# Substitutions in a minibinder against PTS sugar transporter subunit IIA

The target is PTS sugar transporter subunit IIA from Arcanobacterium.

Target sequence: MFNIFKRHSGDSPLSHQVDVFSPVPGKLSPLERVPDPTFAGGHMGKGFAVLPESNEFCAPISGEITMIAGTHHAFTVRSEGGAEVLVHIGVNTVGLGGVGFSAVAELGQKVEAGDPVLRIDDTVAQRAVSMLTPVVVTSLVSYAASEPNLEAGAGEPVMVLMPSA

Starting binder: MTKEEKLKEIYKKIMEVSKEYLNSKEARKEFKKLFKEFKELYKSVEDDKEKYEKFSIYLHIAERLEEELEEALKKRQ

A model of the two together, with the target as the first chain:
């Protein structure tokens, strides 16, 4: 009896590639320029930063919203394969107490990259230490992240995530 | 030290210990002890959202990290 070799239902690592987009139009920068040692030192994950040119912050990957901070200054999205990305609006913005921040999506909501999640009003930039916005890959074990393409244009990925071996 | 400083210190220790999680039973025990301490301390201050809400993010990341490490352990078996 020949052993029947079948391609089993498990997905290949390449089929679970995840493209990371900037959550907002703006200038891309290295994460190390964020004036917060926790982000700049890599303690929250690898990533990039964006200086926002819009008040609407969108999902950077497709998936499910897995966290929205109670003060609406940060959120995470987790892909079907388990990659997860954090968007954190500005620096030390938790200290603004949610004033001028709003969520336009809900915890557990399914989203596509580019779907709106958080909004700010015009007063937030006046009160923030910096509006430089970290975008970091928080799935620290299960995915490897490319170096960010700081020249990415609108609709181009800034980073690519691959399942780790 | 302040509760804010303590939470930051515990989180850094969690991240350092996690590097040995897959290789050391002692590291796994220390990780779980540190994470329990983090959760207890955060719960004691979580009502002061302006000062402490940022640690809900740290909590979320550490929870995800534990999940990922446990899944990686299972794959070794």
């Amino acid at each position: 009896m020949f052993n029947i070799f079948k391609r089993h239902s498990g997905d290949s690592p390449l089929s679970h590639q995840v493209d990371v987009f900037s959550p907002v139009p703006g200038k891309l920068s290295p994460l190390e320029r964020v004036p917060d040692p926790t982000f700049a030192g890599g303690h929250m994950g690898k990533g990039f930063a964006v200086l926002p040119e819009s008040n609407e912050f969108c999902a950077p990957i497709s998936g499910e919203i897995t966290m929205i901070a109670g003060t609406h200054h940060a959120f995470t999205v987790r892909s079907e394969g388990g990659a997860e990305v954090l968007v954190h609006i500005g620096v030390n913005t938790v200290g603004l107490g949610g004033v001028g921040f709003s969520a336009v999506a809900e915890l557990g909501q399914k989203v596509e990259a580019g779907d709106p999640v958080l909004r700010i009003d015009d007063t937030v930039a006046q009160r923030a230490v910096s509006m430089l916005t970290p975008v970091v890959v928080t799935s620290l074990v299960s995915y490897a992240a490319s170096e960010p393409n700081l020249e990415a244009g609108a609709g181009e990925p800034v980073m690519v995530l691959m399942p780790s071996a | 030290m302040t509760k804010e400083e303590k939470l930051k210190e515990i989180y850094k220790k969690i991240m350092e210990v996690s590097k040995e999680y897959l290789n050391s039973k002692e590291a796994r025990k220390e990780f779980k002890k540190l994470f329990k301490e983090f959760k207890e301390l955060y719960k004691s201050v979580e009502d002061d959202k302006e000062k402490y809400e940022k640690f809900s993010i740290y909590l979320h990341i550490a929870e995800r990290l534990e999940e990922e490490l446990e899944e990686a352990l299972k794959k070794r078996q």

All structures and effects described here are model predictions, untested by experiment.

## Step 1

Problem: Before Y11G and E68T go on the order sheet, are they predicted to hurt binding?

Solution: Yes, predicted binding suffers badly. Binder Tyr11 lies against target His43 and Met44 and hydrogen-bonds to the His43 backbone; glycine does neither. Binder Glu68 hydrogen-bonds to the target's Leu140–Ser142 backbone and Ser142 side chain, whereas threonine merely touches Val141. Either loss could matter.

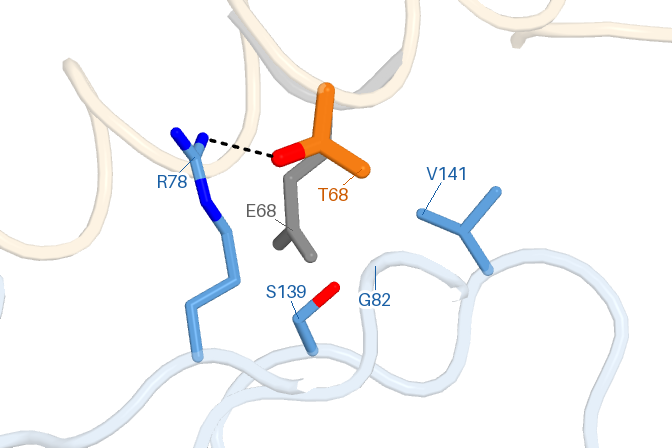
E68T near target Ser139 and Val141, with the old binder overlaid on the new pose (old side chain gray, new orange, target blue). The close-ups each come from a single predicted structure, whose polar contacts are dashed; the description keeps to bonds found in a majority of the models.

## Step 2

Problem: Do H60L and E67A make the modelled binder stickier?

Solution: No, it is predicted to be far less sticky. Binder His60, on helix 3, hydrogen-bonds to Thr76 and Glu84 on the target's strands; leucine cannot, and touches Thr138 instead. Ala67 forfeits the salt bridge to target Arg78. These polar partnerships probably matter, though their shares are unresolved.

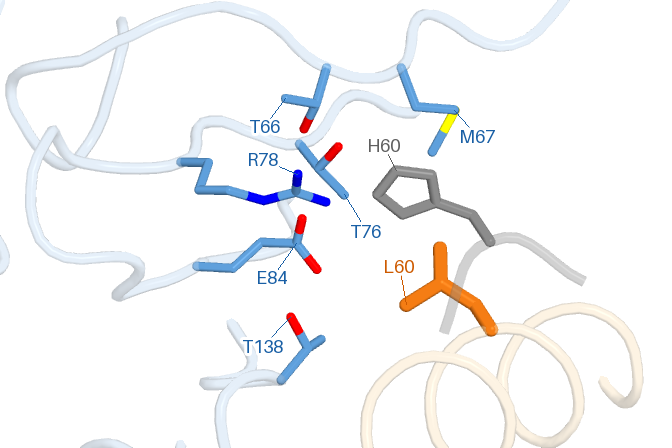
H60L among target Thr76, Glu84 and Thr138.

## Step 3

Problem: Should we expect E50W and E68L to boost binding?

Solution: No, expect a decline. Binder Glu50 only grazes target Val94 and Gly95, while tryptophan reaches Gly97. Binder Leu68 still meets target Ser139 and Val141 but cannot hydrogen-bond, and the salt bridge to Arg78 also goes. The new nonpolar contact apparently fails to compensate.

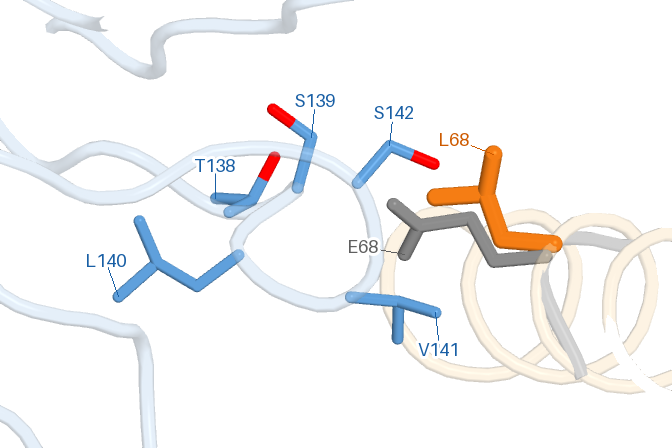
E68L beside target Ser139–Ser142.

## Step 4

Problem: Which direction does predicted binding move with L65D and E68K?

Solution: Sharply downward, with no reliable binding arrangement found. Aspartate puts a charge where binder Leu65 meets target Leu140, and lysine cannot accept the backbone hydrogen bonds that Glu68 does. Both are plausible causes.

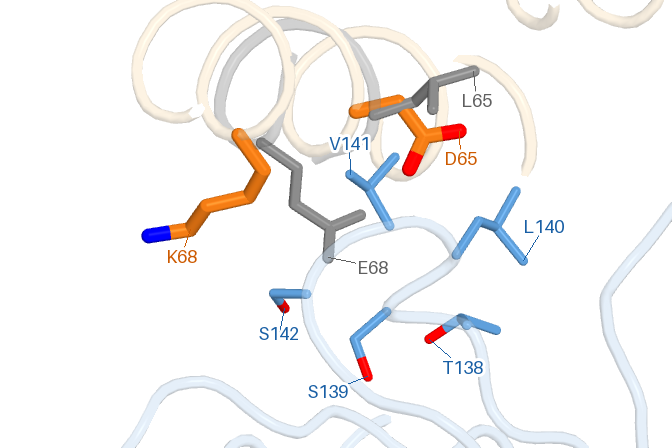
L65D and E68K overlaid on the baseline pose near target Leu140–Ser142.

## Step 5

Problem: Do E67I and E68D hurt the binder's predicted binding?

Solution: Yes, the predicted damage is large. Binder Ile67 gives up the salt bridge to target Arg78. Asp68 takes it over and hydrogen-bonds to target Ser139, but loses the Leu140–Ser142 backbone bonds. Keeping the charge without glutamate's reach seems insufficient.

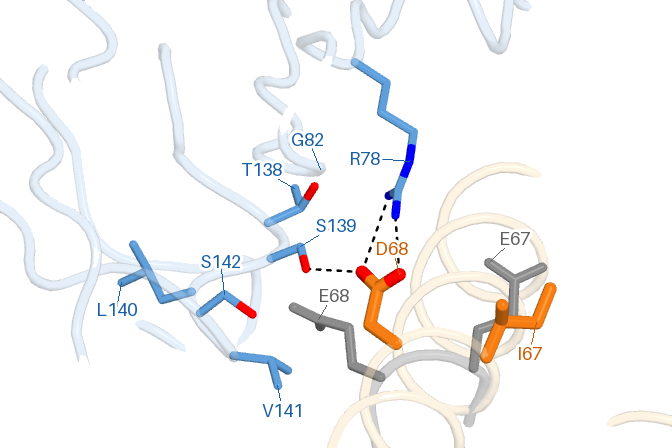
E67I and E68D near target Arg78 and Ser139–Ser142.

## Step 6

Problem: Before we order E50P with E68F, is binding expected to suffer?

Solution: Yes, severely; the prediction yields no trustworthy complex. Phenylalanine removes binder Glu68's hydrogen bonds to the target loop. Glu50 has little contact to lose, but proline could distort helix 3, which carries most of the interface.

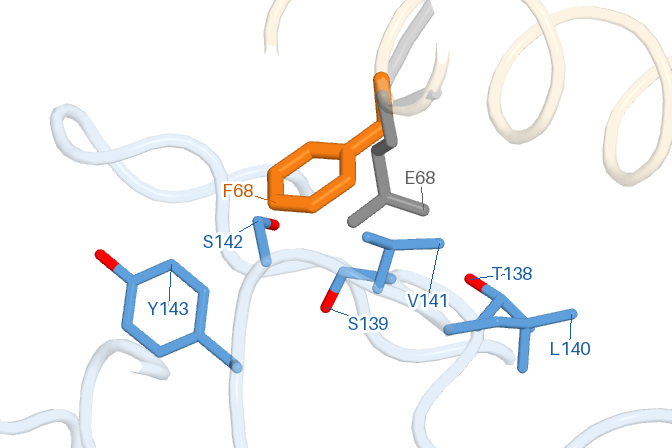
E68F overlaid on the baseline pose near target Ser139–Tyr143.

## Step 7

Problem: Are K54V and E68V predicted to make the binder stickier?

Solution: No, much less sticky, and its modelled position becomes uncertain. Binder Lys54 rests on target Val94, which a shorter valine may not reach. Val68 cannot replace glutamate's hydrogen bonds, and valines tend to weaken helices.

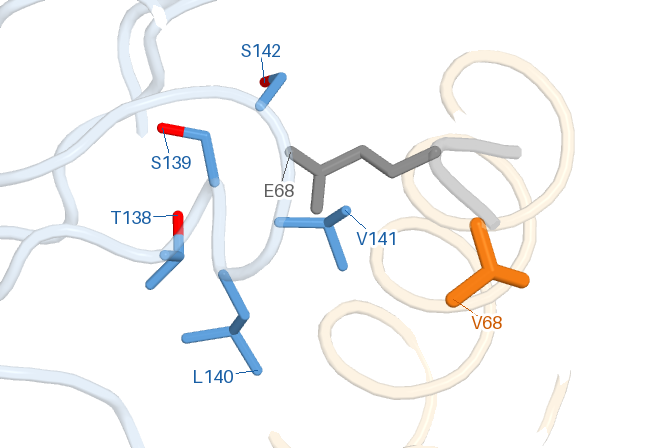
E68V overlaid on the baseline pose near target Leu140–Ser142.

## Step 8

Problem: Should we expect a boost in binding from R64W and L69S?

Solution: No, expect a steep decline, with no dependable docking. Binder Arg64 sits against the similarly charged target Arg78 and hydrogen-bonds to the Gly82 backbone. Tryptophan removes both repulsion and bond, and may be too bulky. Serine may also sacrifice binder Leu69's nonpolar contact with target Val141.

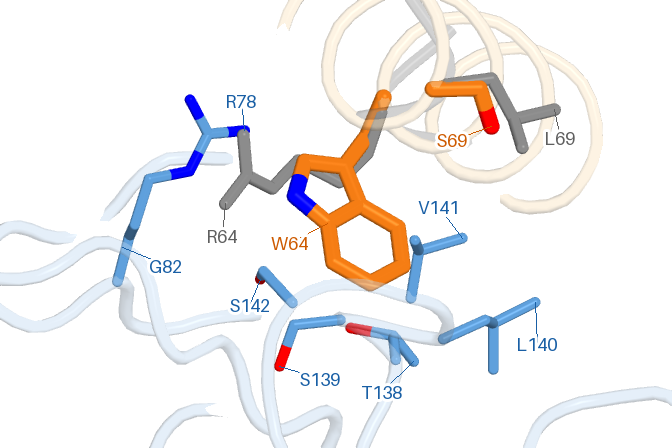
R64W and L69S overlaid on the baseline pose near target Arg78, Gly82 and Val141.

## Step 9

Problem: Which way do K12Y and I61V move predicted binding?

Solution: Upward, and both substitutions enter the baseline. Binder Lys12, on helix 1, has no lasting target contact, whereas tyrosine hydrogen-bonds to target Thr38 and leans on His43. Binder Val61 keeps isoleucine's contacts with target Met44 and Thr138. The tyrosine is the more visible explanation, but its effect is not isolated.

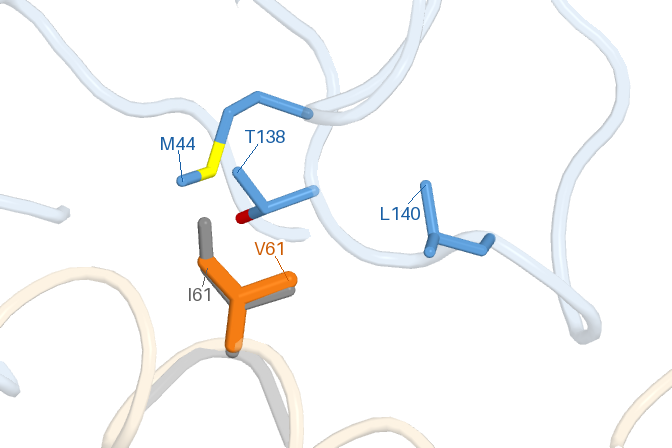
I61V beside target Met44, Thr138 and Leu140.

## Step 10

Problem: Is binding predicted to be hurt by E68I and L69V?

Solution: Yes, the model has it falling heavily. Binder Val69 still touches target Val141, but Ile68 trades the loop hydrogen bonds for contact with target Arg78. Binder Arg64 also loses its bond to target Gly82. Position 68 is the likelier cause.

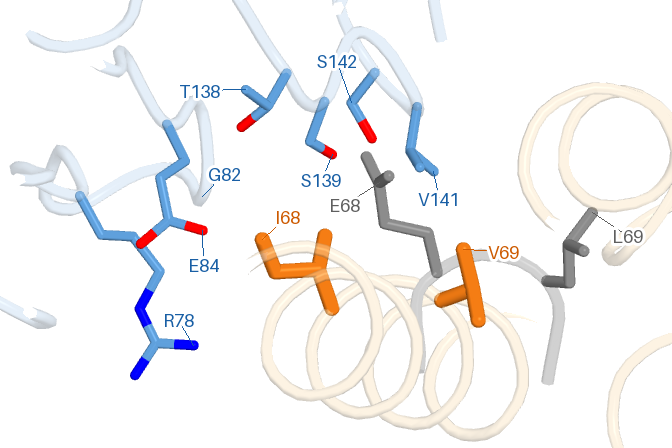
E68I and L69V near target Arg78, Val141 and Ser142.

## Step 11

Problem: Before K8Q and R64F are ordered, should we expect them to hurt binding?

Solution: No, they are predicted to help, and both join the baseline. Binder Gln8 hydrogen-bonds to target Thr38, where lysine had no stable partner. Binder Phe64 loses the Gly82 bond but nestles against target Arg78, Glu84 and Ser139 without charge repulsion. Either may contribute. Tryptophan also removed that charge in step 8, so ring size or the accompanying L69S may explain the contrast.

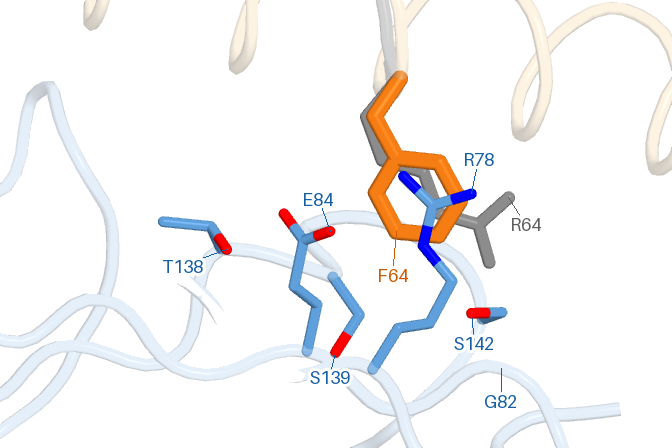
R64F among target Arg78, Glu84 and Ser139.

## Step 12

Problem: Do Y12F and E68D give a stickier binder in the model?

Solution: No, a less sticky one is predicted. Binder Phe12 stays against target Thr38 and His43 but lacks the hydroxyl that bonds to Thr38. Binder Asp68 keeps a hydrogen bond to target Ser142 yet misses the loop backbone, probably because it is too short.

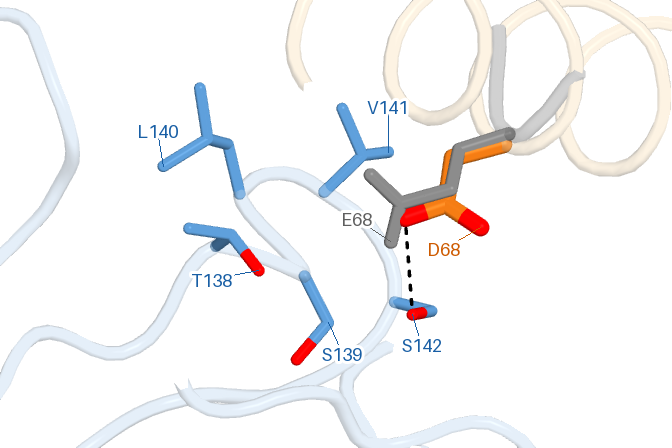
E68D beside target Ser139–Ser142.

## Step 13

Problem: Should E50L and K75Y be expected to boost binding?

Solution: No, expect a large drop, with no convincing bound structure. In this baseline, binder Glu50 touches target Gly97, and Lys75 has no persistent target contact. Both become more hydrophobic, but such sparse contacts do not explain the result.

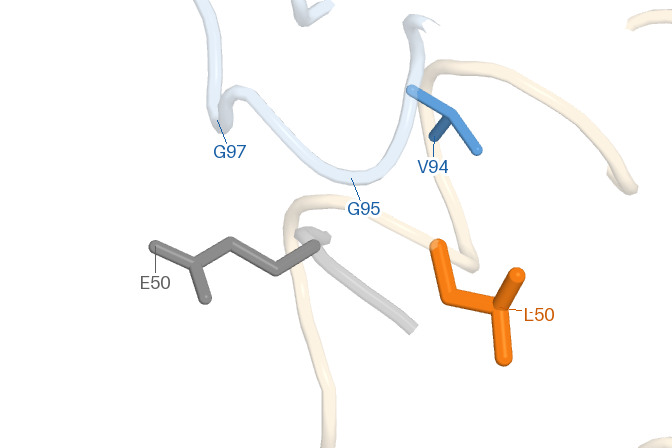
E50L overlaid on the baseline pose near target Val94, Gly95 and Gly97.

## Step 14

Problem: In which direction do E53D and A72G shift predicted binding?

Solution: Nowhere; it stays about flat, and the baseline stands. Binder Glu53 touches target Ala69–Thr71 and Val94 and hydrogen-bonds to the Gly70 backbone. Aspartate covers less surface but keeps that bond and bonds to Thr71 too, perhaps an even trade. Gly72 loses only alanine's faint contact with target Val141.

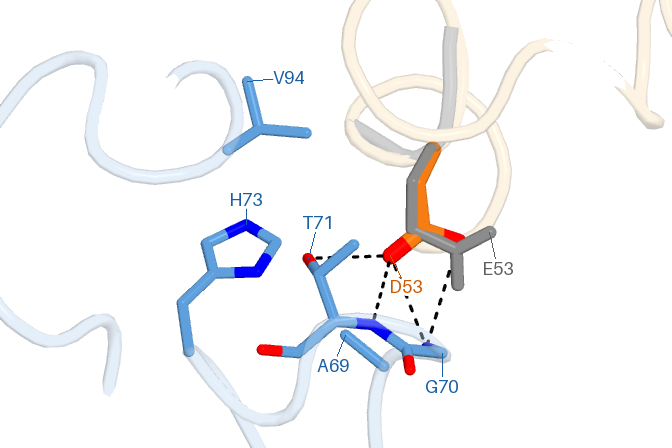
E53D beside target Gly70, Thr71 and Val94.

## Step 15

Problem: Do E67L and E68F hurt modelled binding?

Solution: Yes, predicted binding weakens. Binder Leu67 loses the salt bridge to target Arg78, and Phe68 lies against target Gly82, Ser139 and Val141 without hydrogen bonds. The decline is milder than with Phe68 in step 6, possibly because the partner substitution or the baseline differs.

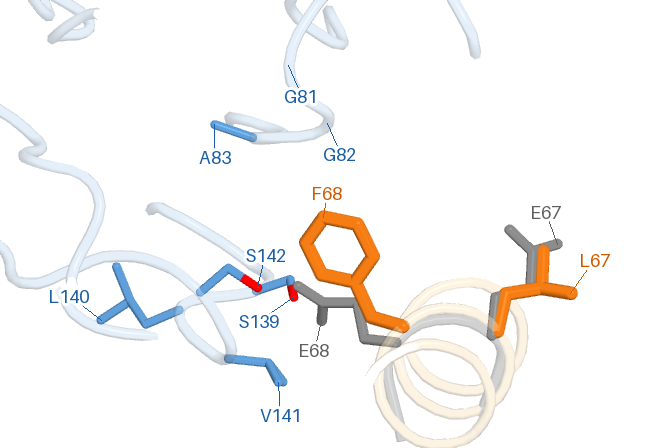
E67L and E68F near target Gly82, Ser139 and Val141.

## Step 16

Problem: Before E53L and L65V reach the order sheet, are they predicted to hurt binding?

Solution: No, the predicted effect is essentially neutral, and the baseline is kept. Binder Leu53 loses the bond to target Gly70 and only skims that loop, suggesting the bond is dispensable. Binder Val65 preserves the nonpolar contact with target Leu140.

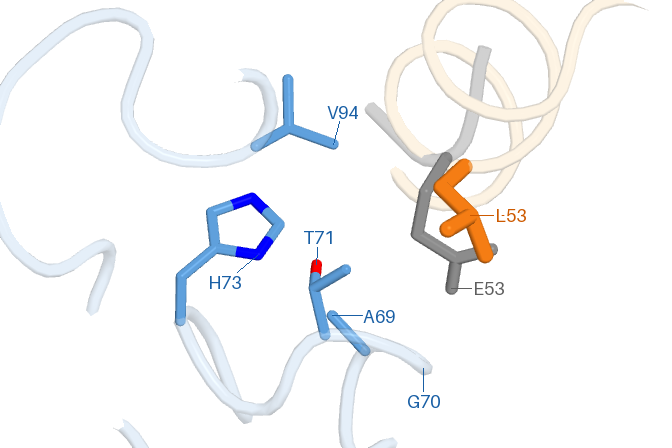
E53L near target Gly70, Thr71 and Val94.

## The resulting design

The best design comes from step 11 and carries K8Q, K12Y, I61V and R64F. It is predicted to bind better than the starting binder, with a confidently modelled interface.

Final binder: MTKEEKLQEIYYKIMEVSKEYLNSKEARKEFKKLFKEFKELYKSVEDDKEKYEKFSIYLHVAEFLEEELEEALKKRQ

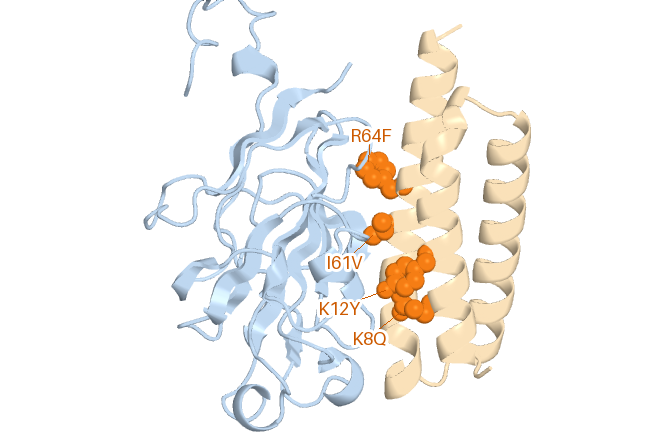
The final complex, with the target pale blue, the binder pale orange and the substituted side chains as orange spheres.

## What this target wants

The predictions favor glutamate at binder position 68, reaching the target's Leu140–Ser142 backbone. Every variant replacing it declines, even with aspartate, although each also carries another substitution. They also favor keeping binder His60 for target Thr76 and Glu84, and Glu67 for Arg78, with an uncharged phenylalanine at 64.

On binder helix 1, the favored residues are Tyr11 against target His43 and Met44, plus Gln8 and Tyr12 hydrogen-bonding to Thr38, which Tyr58 on helix 3 also does. Nonpolar side chains suit binder positions 57, 61, 65 and 69, facing target Met67, Met44, Leu140 and Val141 respectively. Position 53 appears tolerant.

The predictions argue against trading the hydrogen bonds at 60 and 68 for hydrophobic bulk, placing a charge against target Leu140, or putting proline in helix 3.